# Fitting a nanobody to a YolD-like protein

A site that mixes oily and charged side chains poses a chemical problem: a binder has to cover the nonpolar surface without stranding the charges away from water. The target here was a YolD-like family protein from Bacilli, possibly a single domain of it, and its site combined helices, a short strand and a charged loop. All structures and binding outcomes below came from computer prediction, not from measurement.

Target sequence: MVNDRGTIKWTSIMMPEHIKLLNDMWEELERKEKPILDDQQKLEIGYKLQCAIKDDLTVEVKYFNDGDYLTAKEKLHMIDRQNIRLCDGREIPFDDVLDVYID

Starting nanobody: QVQLVESGGGLVQAGGSLRLSCAASGSIGFVLSRGWYRQAPGKQRELVAAILIADRIEYADSVKGRFTLSRDNAKNTVYLQMNSLKPEDTAVYYCNVRNWDNYWGQGTQVTVSS

Folding the sequences together gives this model.
Amino acid sequence: MVNDRGTIKWTSIMMPEHIKLLNDMWEELERKEKPILDDQQKLEIGYKLQCAIKDDLTVEVKYFNDGDYLTAKEKLHMIDRQNIRLCDGREIPFDDVLDVYID
Amino acid sequence: QVQLVESGGGLVQAGGSLRLSCAASGSIGFVLSRGWYRQAPGKQRELVAAILIADRIEYADSVKGRFTLSRDNAKNTVYLQMNSLKPEDTAVYYCNVRNWDNYWGQGTQVTVSS
């Protein structure tokens, strides 16, 4: 193949597959790690969740979501075996909960 | 450091009853759920019954009305009363306690003969 077509070589670099790969690498560099909670943090979260559902309180839940830290402020609807369910319909895996604040 | 001790399994004829017990020892902290799962040969482990936060109890559809989950907090023990047993209930039954970690018992065999 004659390489006097630098445009073709640059076009191959700009192909959708290569752009996606570069974007995936940049997103990976920006991703946050999921923190490891100690036993005291886990106990406090559990107690706060129990109090909030018993007393129908609004909570602010900080949680991990695919490389990001997100926050939701809403009343708890229920807590099932795997998820916290908020009254606005959001479901947060319990294993992804990082912190809970009660107003 | 949490130990779960199951008892009460065995062989029973169809239509019979068994009562499983699971005593927990050690400190498990906050508990999201505790209850029972089962695994039949060649099948995946499935939920049977669990007590959740706010004392809500979930049952698998296949056991509703026949199985009753209860607890004795003073003994740190949960019980599974299994009535009207069917050959399809034959499985190894596992006690489970869940918080951020999963704790499993060793399993107790329940065999229901036709």

Residues are numbered sequentially along each chain, not by an antibody scheme. Each round mutated the best design so far and was compared with it.

## CDR1 and the helix face

Round 1 made F30I in CDR1, the nanobody's first binding loop. Phe30 had rested on Gly46 and Gln50 of a target helix. The variant was predicted to bind worse, and it could not be placed on the target with confidence. Glycine has no side chain, so it leaves a flat patch that a ring probably covers better than branched isoleucine.

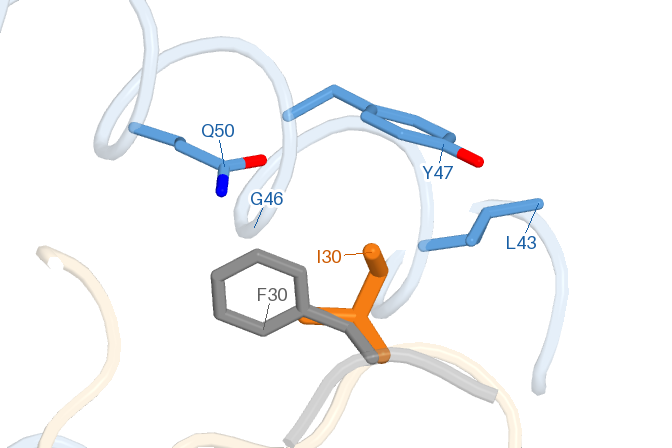
F30I beside target Leu43, Gly46, Tyr47 and Gln50, with the old side chain gray, the new one orange and target residues blue. Only one of the repeated predictions is pictured each time, with dashes for its possible hydrogen bonds; the text goes by what most predictions agree on, which may be fewer bonds.

Round 2 tried G29L next door, where glycine had made no lasting contact. The modelled interaction got stronger, and the mutation was kept. Leu29 reached the target's Leu43, which likely added some buried nonpolar surface.

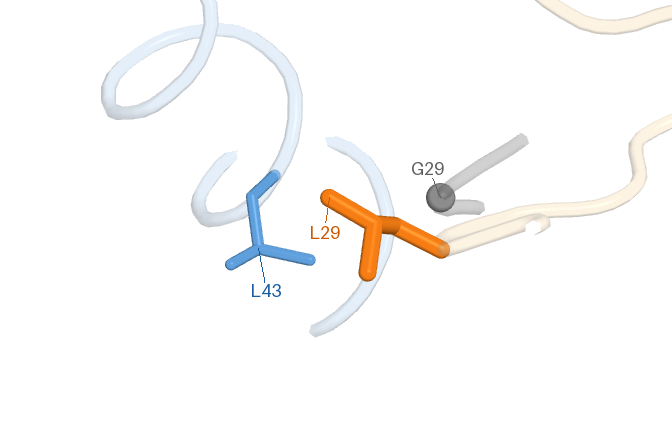
G29L near target Leu43.

## Between the helix and the strand

In round 3, I53V shortened the nanobody's Ile53, a CDR2 residue lying against target Ile79. This design ranked better and became the best so far. Valine still touched Ile79, and the nanobody's Leu32 gained contact with target Arg81. The smaller side chain may have let the loops settle closer.

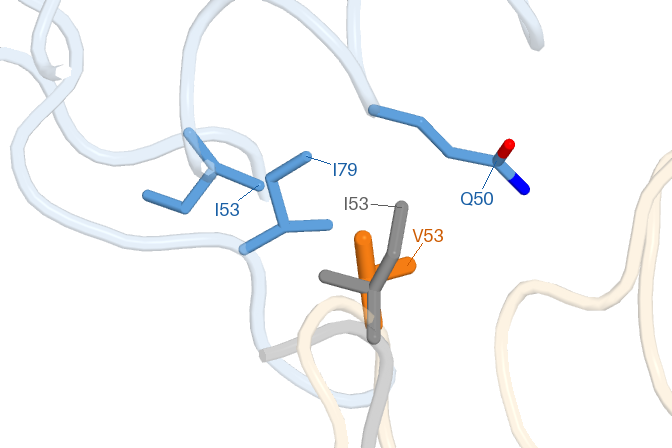
I53V with target Gln50, Ile53 and Ile79.

Round 4 introduced F30N, at a point when the ring touched target Phe94 as well as Gly46 and Gln50. Predicted binding was far weaker, with no reliable pose. A small polar amide is presumably a poor substitute for a broad nonpolar face.

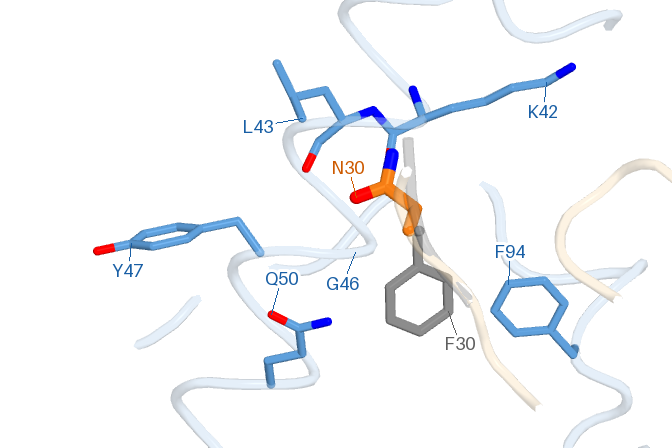
F30N, overlaid on the earlier design's pose, near target Gly46, Gln50 and Phe94.

## Around the arginine loop

The mutation in round 5 was L52M. Leu52 in CDR2 had leaned on target Asp80 and Arg81. The variant ranked worse. Methionine kept Arg81 but lost Asp80, suggesting that leucine's compact fork fitted this loop better than a flexible, unbranched chain.

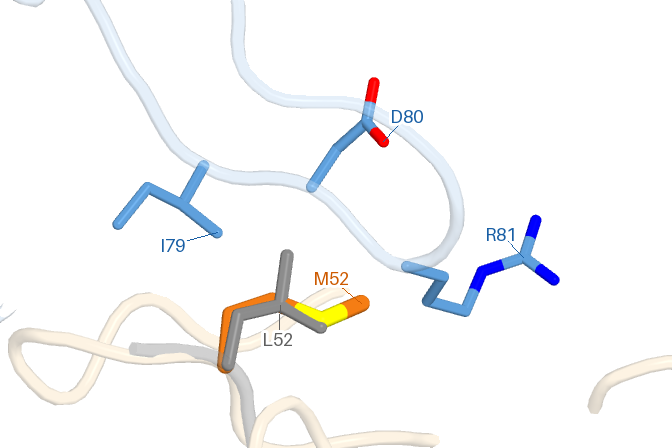
L52M beside target Ile79, Asp80 and Arg81.

Round 6 combined S33G/V53P. Ser33 had only grazed target Arg81, while Val53 sat on Ile79. The modelled interaction became much weaker, and the pose was uncertain. Glycine loosens a backbone and proline constrains it, so either could have disturbed the loops.

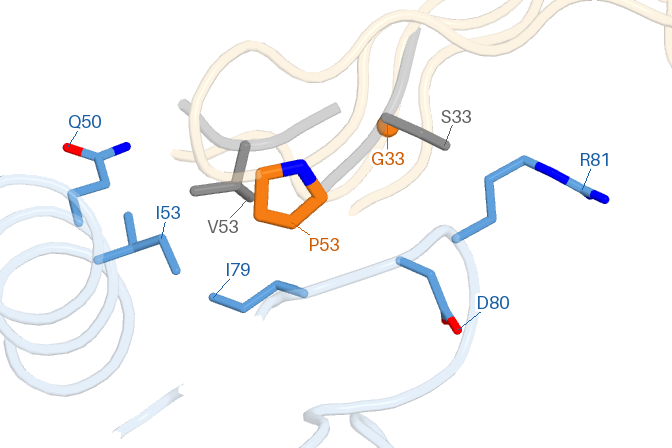
S33G/V53P, overlaid on the earlier design's pose, near target Gln50, Ile79 and Arg81.

Round 7 paired L32M/S33N, replacing the leucine that touched both Arg81 and Phe94 on the target, along with the serine at the edge of Arg81. The pair was predicted to bind worse. Asn33 lay against Arg81 and hydrogen-bonded to its backbone, but Met32 retained only Phe94. Other contacts shifted too. The nanobody's Phe30 left Phe94 and its Arg56 left target Met78, while Trp100 traded packing on Phe94 for a hydrogen bond to its backbone. The new contacts apparently did not repay the lost packing.

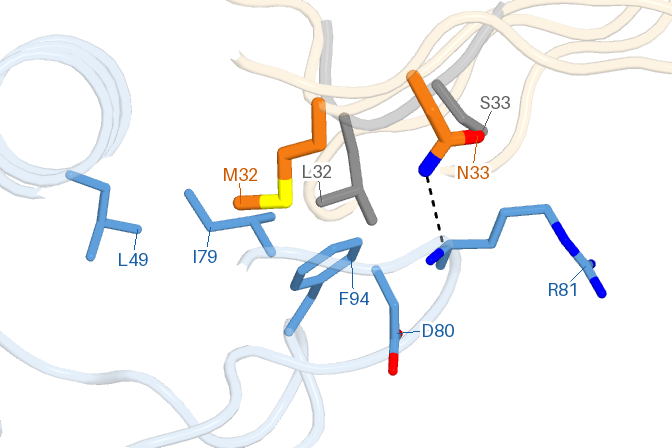
L32M/S33N with target Arg81 and Phe94.

Round 8 changed that leucine alone, with L32N, at its position between target Arg81 and Phe94. The design ranked far worse and had no dependable placement. Asparagine is close to leucine in size, so its polarity beside an aromatic ring was a likely cause.

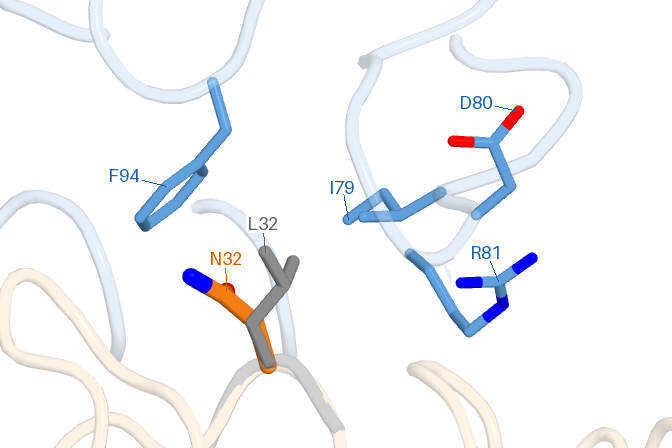
L32N, overlaid on the earlier design's pose, near target Arg81 and Phe94.

Round 9 brought together A50Y/R98S/N99T. Ala50 in CDR2 had brushed target Arg81. In CDR3, Arg98 had formed a salt bridge with Asp95, and Asn99 had lightly touched Phe94. Predicted binding fell sharply, leaving no trustworthy pose. A bulky tyrosine may have crowded Arg81, and serine could not preserve the salt bridge, but the mutations' effects could not be separated.

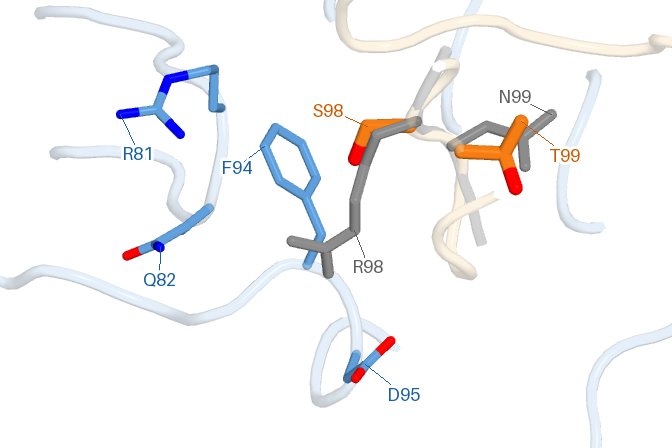
R98S/N99T near target Arg81, Phe94 and Asp95.

In round 10, S33E put a negative charge where serine had just reached target Arg81. The modelled interaction weakened. Glu33 did pack on Arg81 and form a salt bridge with it, but the nanobody's Leu52 lost Asp80 and its Arg98 lost the bridge to Asp95. Arg81 already had a partner in the nanobody's Glu58, so another acid may have offered little while displacing its neighbors.

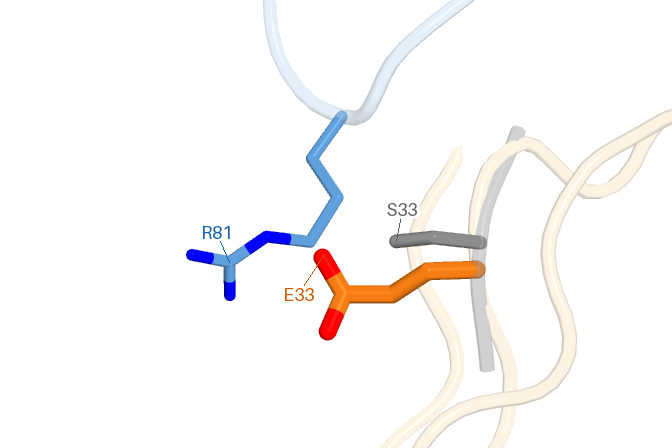
S33E beside target Arg81.

## Across the CDR1 and CDR2 surface

Round 11 repeated F30I, now in the design carrying Leu29 and Val53, where Phe30 touched target Gly46, Gln50 and Phe94. It was predicted to bind much worse, again without a credible pose. Being nonpolar was seemingly not enough at this position, and the ring's size and flatness probably mattered too.

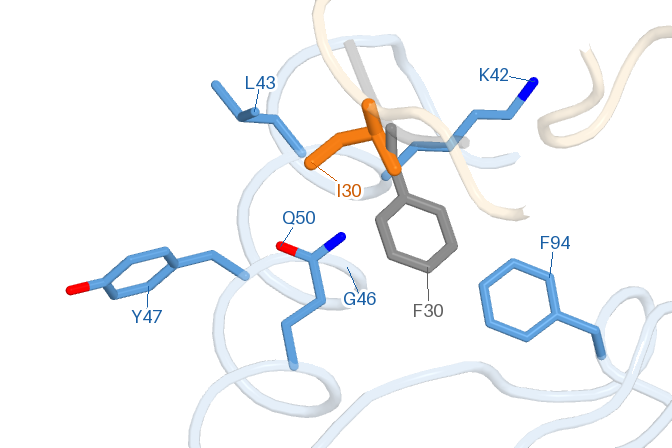
F30I near target Gly46, Gln50 and Phe94.

Round 12 tested S33R/R56V. Ser33 had been skimming target Arg81, and Arg56 in CDR2 had rested on Met78. The variant ranked far worse, and its position on the target was unresolved. A long, positive side chain at 33 could have crowded and repelled Arg81, although the valine may also have contributed.

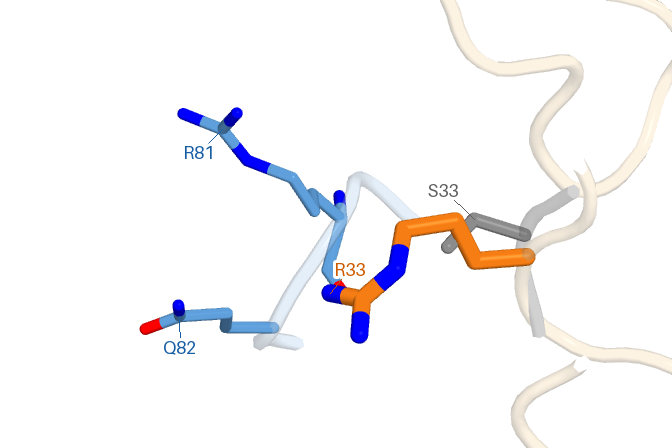
S33R near target Arg81 and Gln82.

Round 13 made two conservative mutations, L32I/R56K, at the leucine touching target Arg81 and Phe94 and the arginine touching Met78. Predicted binding was much weaker. Yet both replacements kept those partners, and the nanobody's Ser33 moved into fuller contact with Arg81. The contacts did not explain this result.

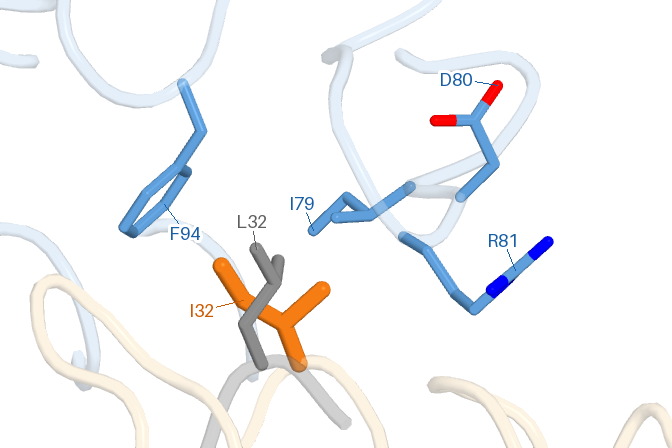
L32I with target Arg81 and Phe94.

## CDR3 and the rim of the interface

Round 14 changed CDR3 with R98Y/N102Q. Arg98 had been salt-bridged to target Asp95, whereas Asn102 had no stable contact. The design was predicted to bind better, and both mutations were carried forward. Tyr98 packed against Phe94, and Gln102 stayed clear of the target. Elsewhere, Phe30 exchanged Phe94 for Leu43, Val53 gained Gln50, Ala54 reached target Lys54, and Leu32 let go of Arg81. Aromatic packing and this resettling may have outweighed the lost salt bridge, though neither mutation was tried alone.

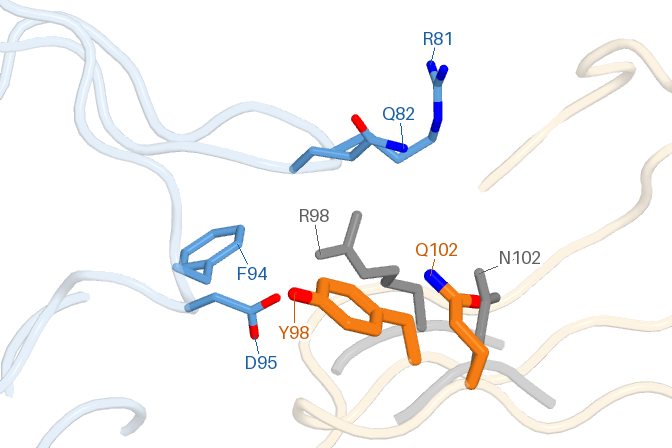
R98Y/N102Q near target Phe94 and Asp95.

Round 15 applied I28L/L29G/D101N. Ile28 had no persistent contact, Leu29 by now lay against target Asp39, and Asp101 grazed Lys42. The modelled interaction grew stronger, making this the best design so far. Leu28 remained off the target, Gly29 brushed Leu43, and Asn101 still only grazed Lys42. These contacts offered little explanation. Leucine at 29 may have stopped being useful once it faced an acid instead of Leu43, but the gain belonged to the set as a whole.

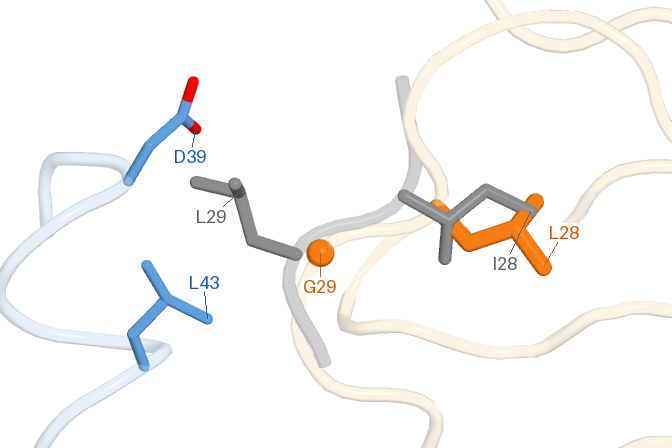
I28L/L29G near target Asp39 and Leu43.

## The strand edge and its neighbors

Round 16 reversed a charge with R56E. At this stage Arg56 packed on target Met78, hydrogen-bonded to the backbone of Ile79 and formed a salt bridge with Asp80. Predicted binding was about the same, and the mutation was not kept. Glu56 had no steady partner, but the rest of CDR2 adjusted. Val53 made a backbone hydrogen bond to Gln50, Ala54 moved from target Lys54 to target Ile53, and Asp55 met Lys54. Those contacts may have compensated for the arginine's.

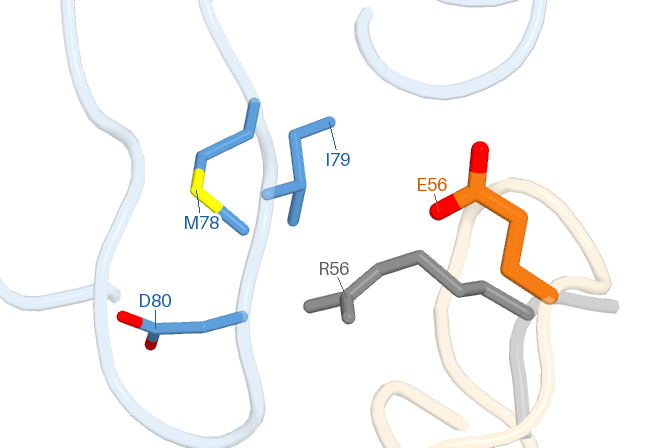
R56E beside target Met78, Ile79 and Asp80.

Round 17 combined V53M/R56N. Val53 had touched target Gln50 and Ile79, and Arg56 had engaged Met78, Ile79 and Asp80. This variant ranked worse. Met53 kept valine's partners, extended to Leu49 and Phe94, and made a backbone hydrogen bond to Gln50. Meanwhile Asn56 held no contact and Ala54 lost target Lys54. Since losing the arginine had been tolerated with glutamate, methionine's bulk was a plausible, unproven cause.

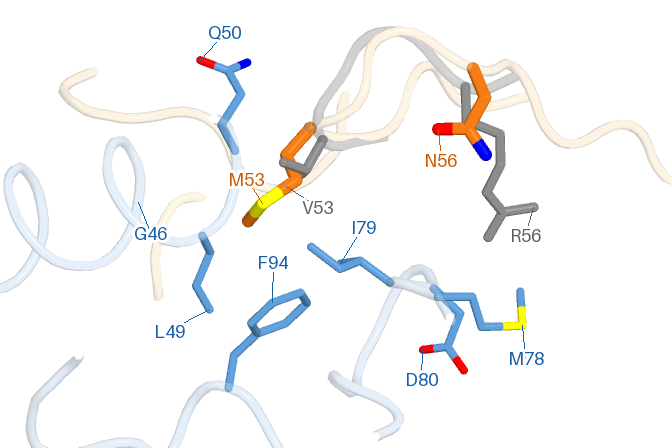
V53M/R56N with target Leu49, Gln50, Ile79, Asp80 and Phe94.

Round 18 made F30D/R56W/W100R. Phe30 had covered target Leu43, Gly46, Tyr47 and Gln50, and Arg56 had run along Met78 to Asp80. Trp100 in CDR3 had rested on Lys42 and Ile45 while hydrogen-bonding to the backbone of Phe94. The modelled interaction was far weaker, and no convincing pose emerged. Putting charges in place of both aromatic rings probably removed much of the nonpolar packing, though no single mutation could be blamed.

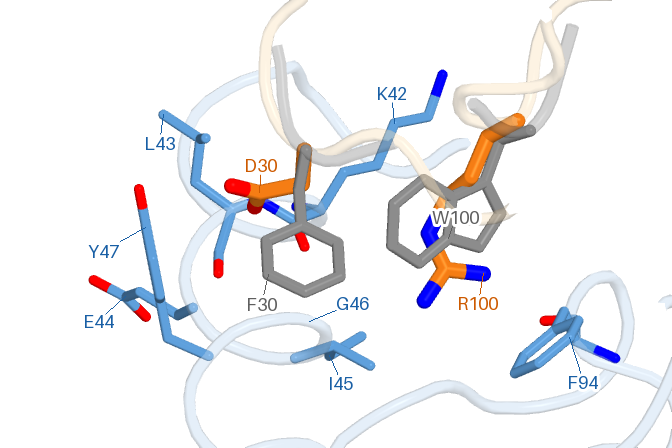
F30D/W100R, overlaid on the earlier design's pose, near target Lys42, Ile45, Gly46, Tyr47 and Phe94.

## The whole interface

The best design overall came from round 15. It carried I28L/I53V/R98Y/D101N/N102Q, with position 29 back at its original glycine. It was predicted to bind far better than the starting nanobody, and its interface was modelled with confidence.

Final nanobody: QVQLVESGGGLVQAGGSLRLSCAASGSLGFVLSRGWYRQAPGKQRELVAAILVADRIEYADSVKGRFTLSRDNAKNTVYLQMNSLKPEDTAVYYCNVYNWNQYWGQGTQVTVSS

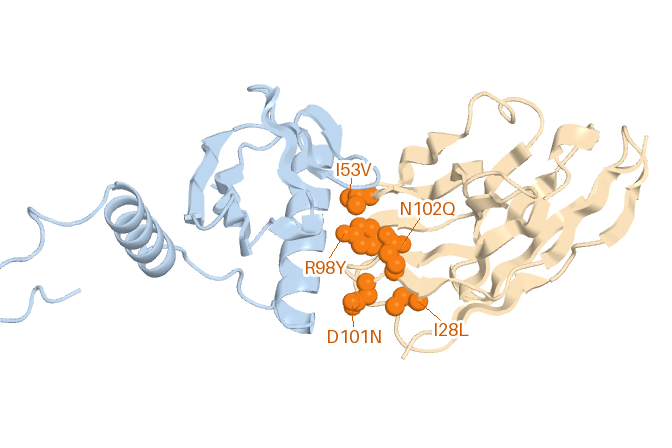
The final complex, with the target pale blue, the nanobody pale orange and side chains that differ from the start as orange spheres.

On this target, the predictions favored a nonpolar core on the nanobody: a flat ring at position 30 over the target's Gly46, leucine at 32 against Phe94, leucine at 52 on Asp80 and Arg81, and a compact valine at 53 between Gln50 and Ile79. Trp100 covered target Lys42 and Ile45, though it was never changed alone. Target Arg81 was held by a salt bridge from Glu58, a hydrogen bond from Tyr37 and packing from Leu47, none of which was varied.

The rim looked more forgiving. Arg56 made good contacts with the target's strand edge, but glutamate ranked about equally. Tyrosine at 98, introduced with Gln102, was favored over the salt-bridging arginine, although it had no steady contact in the final model.

The predictions argued against branched or polar replacements for Phe30, asparagine at 32, methionine at 52, and crowding target Arg81 from position 33, where every design that replaced the small serine ranked worse. They favored preserving the fit of the core over adding a salt bridge or hydrogen bond that disturbed it.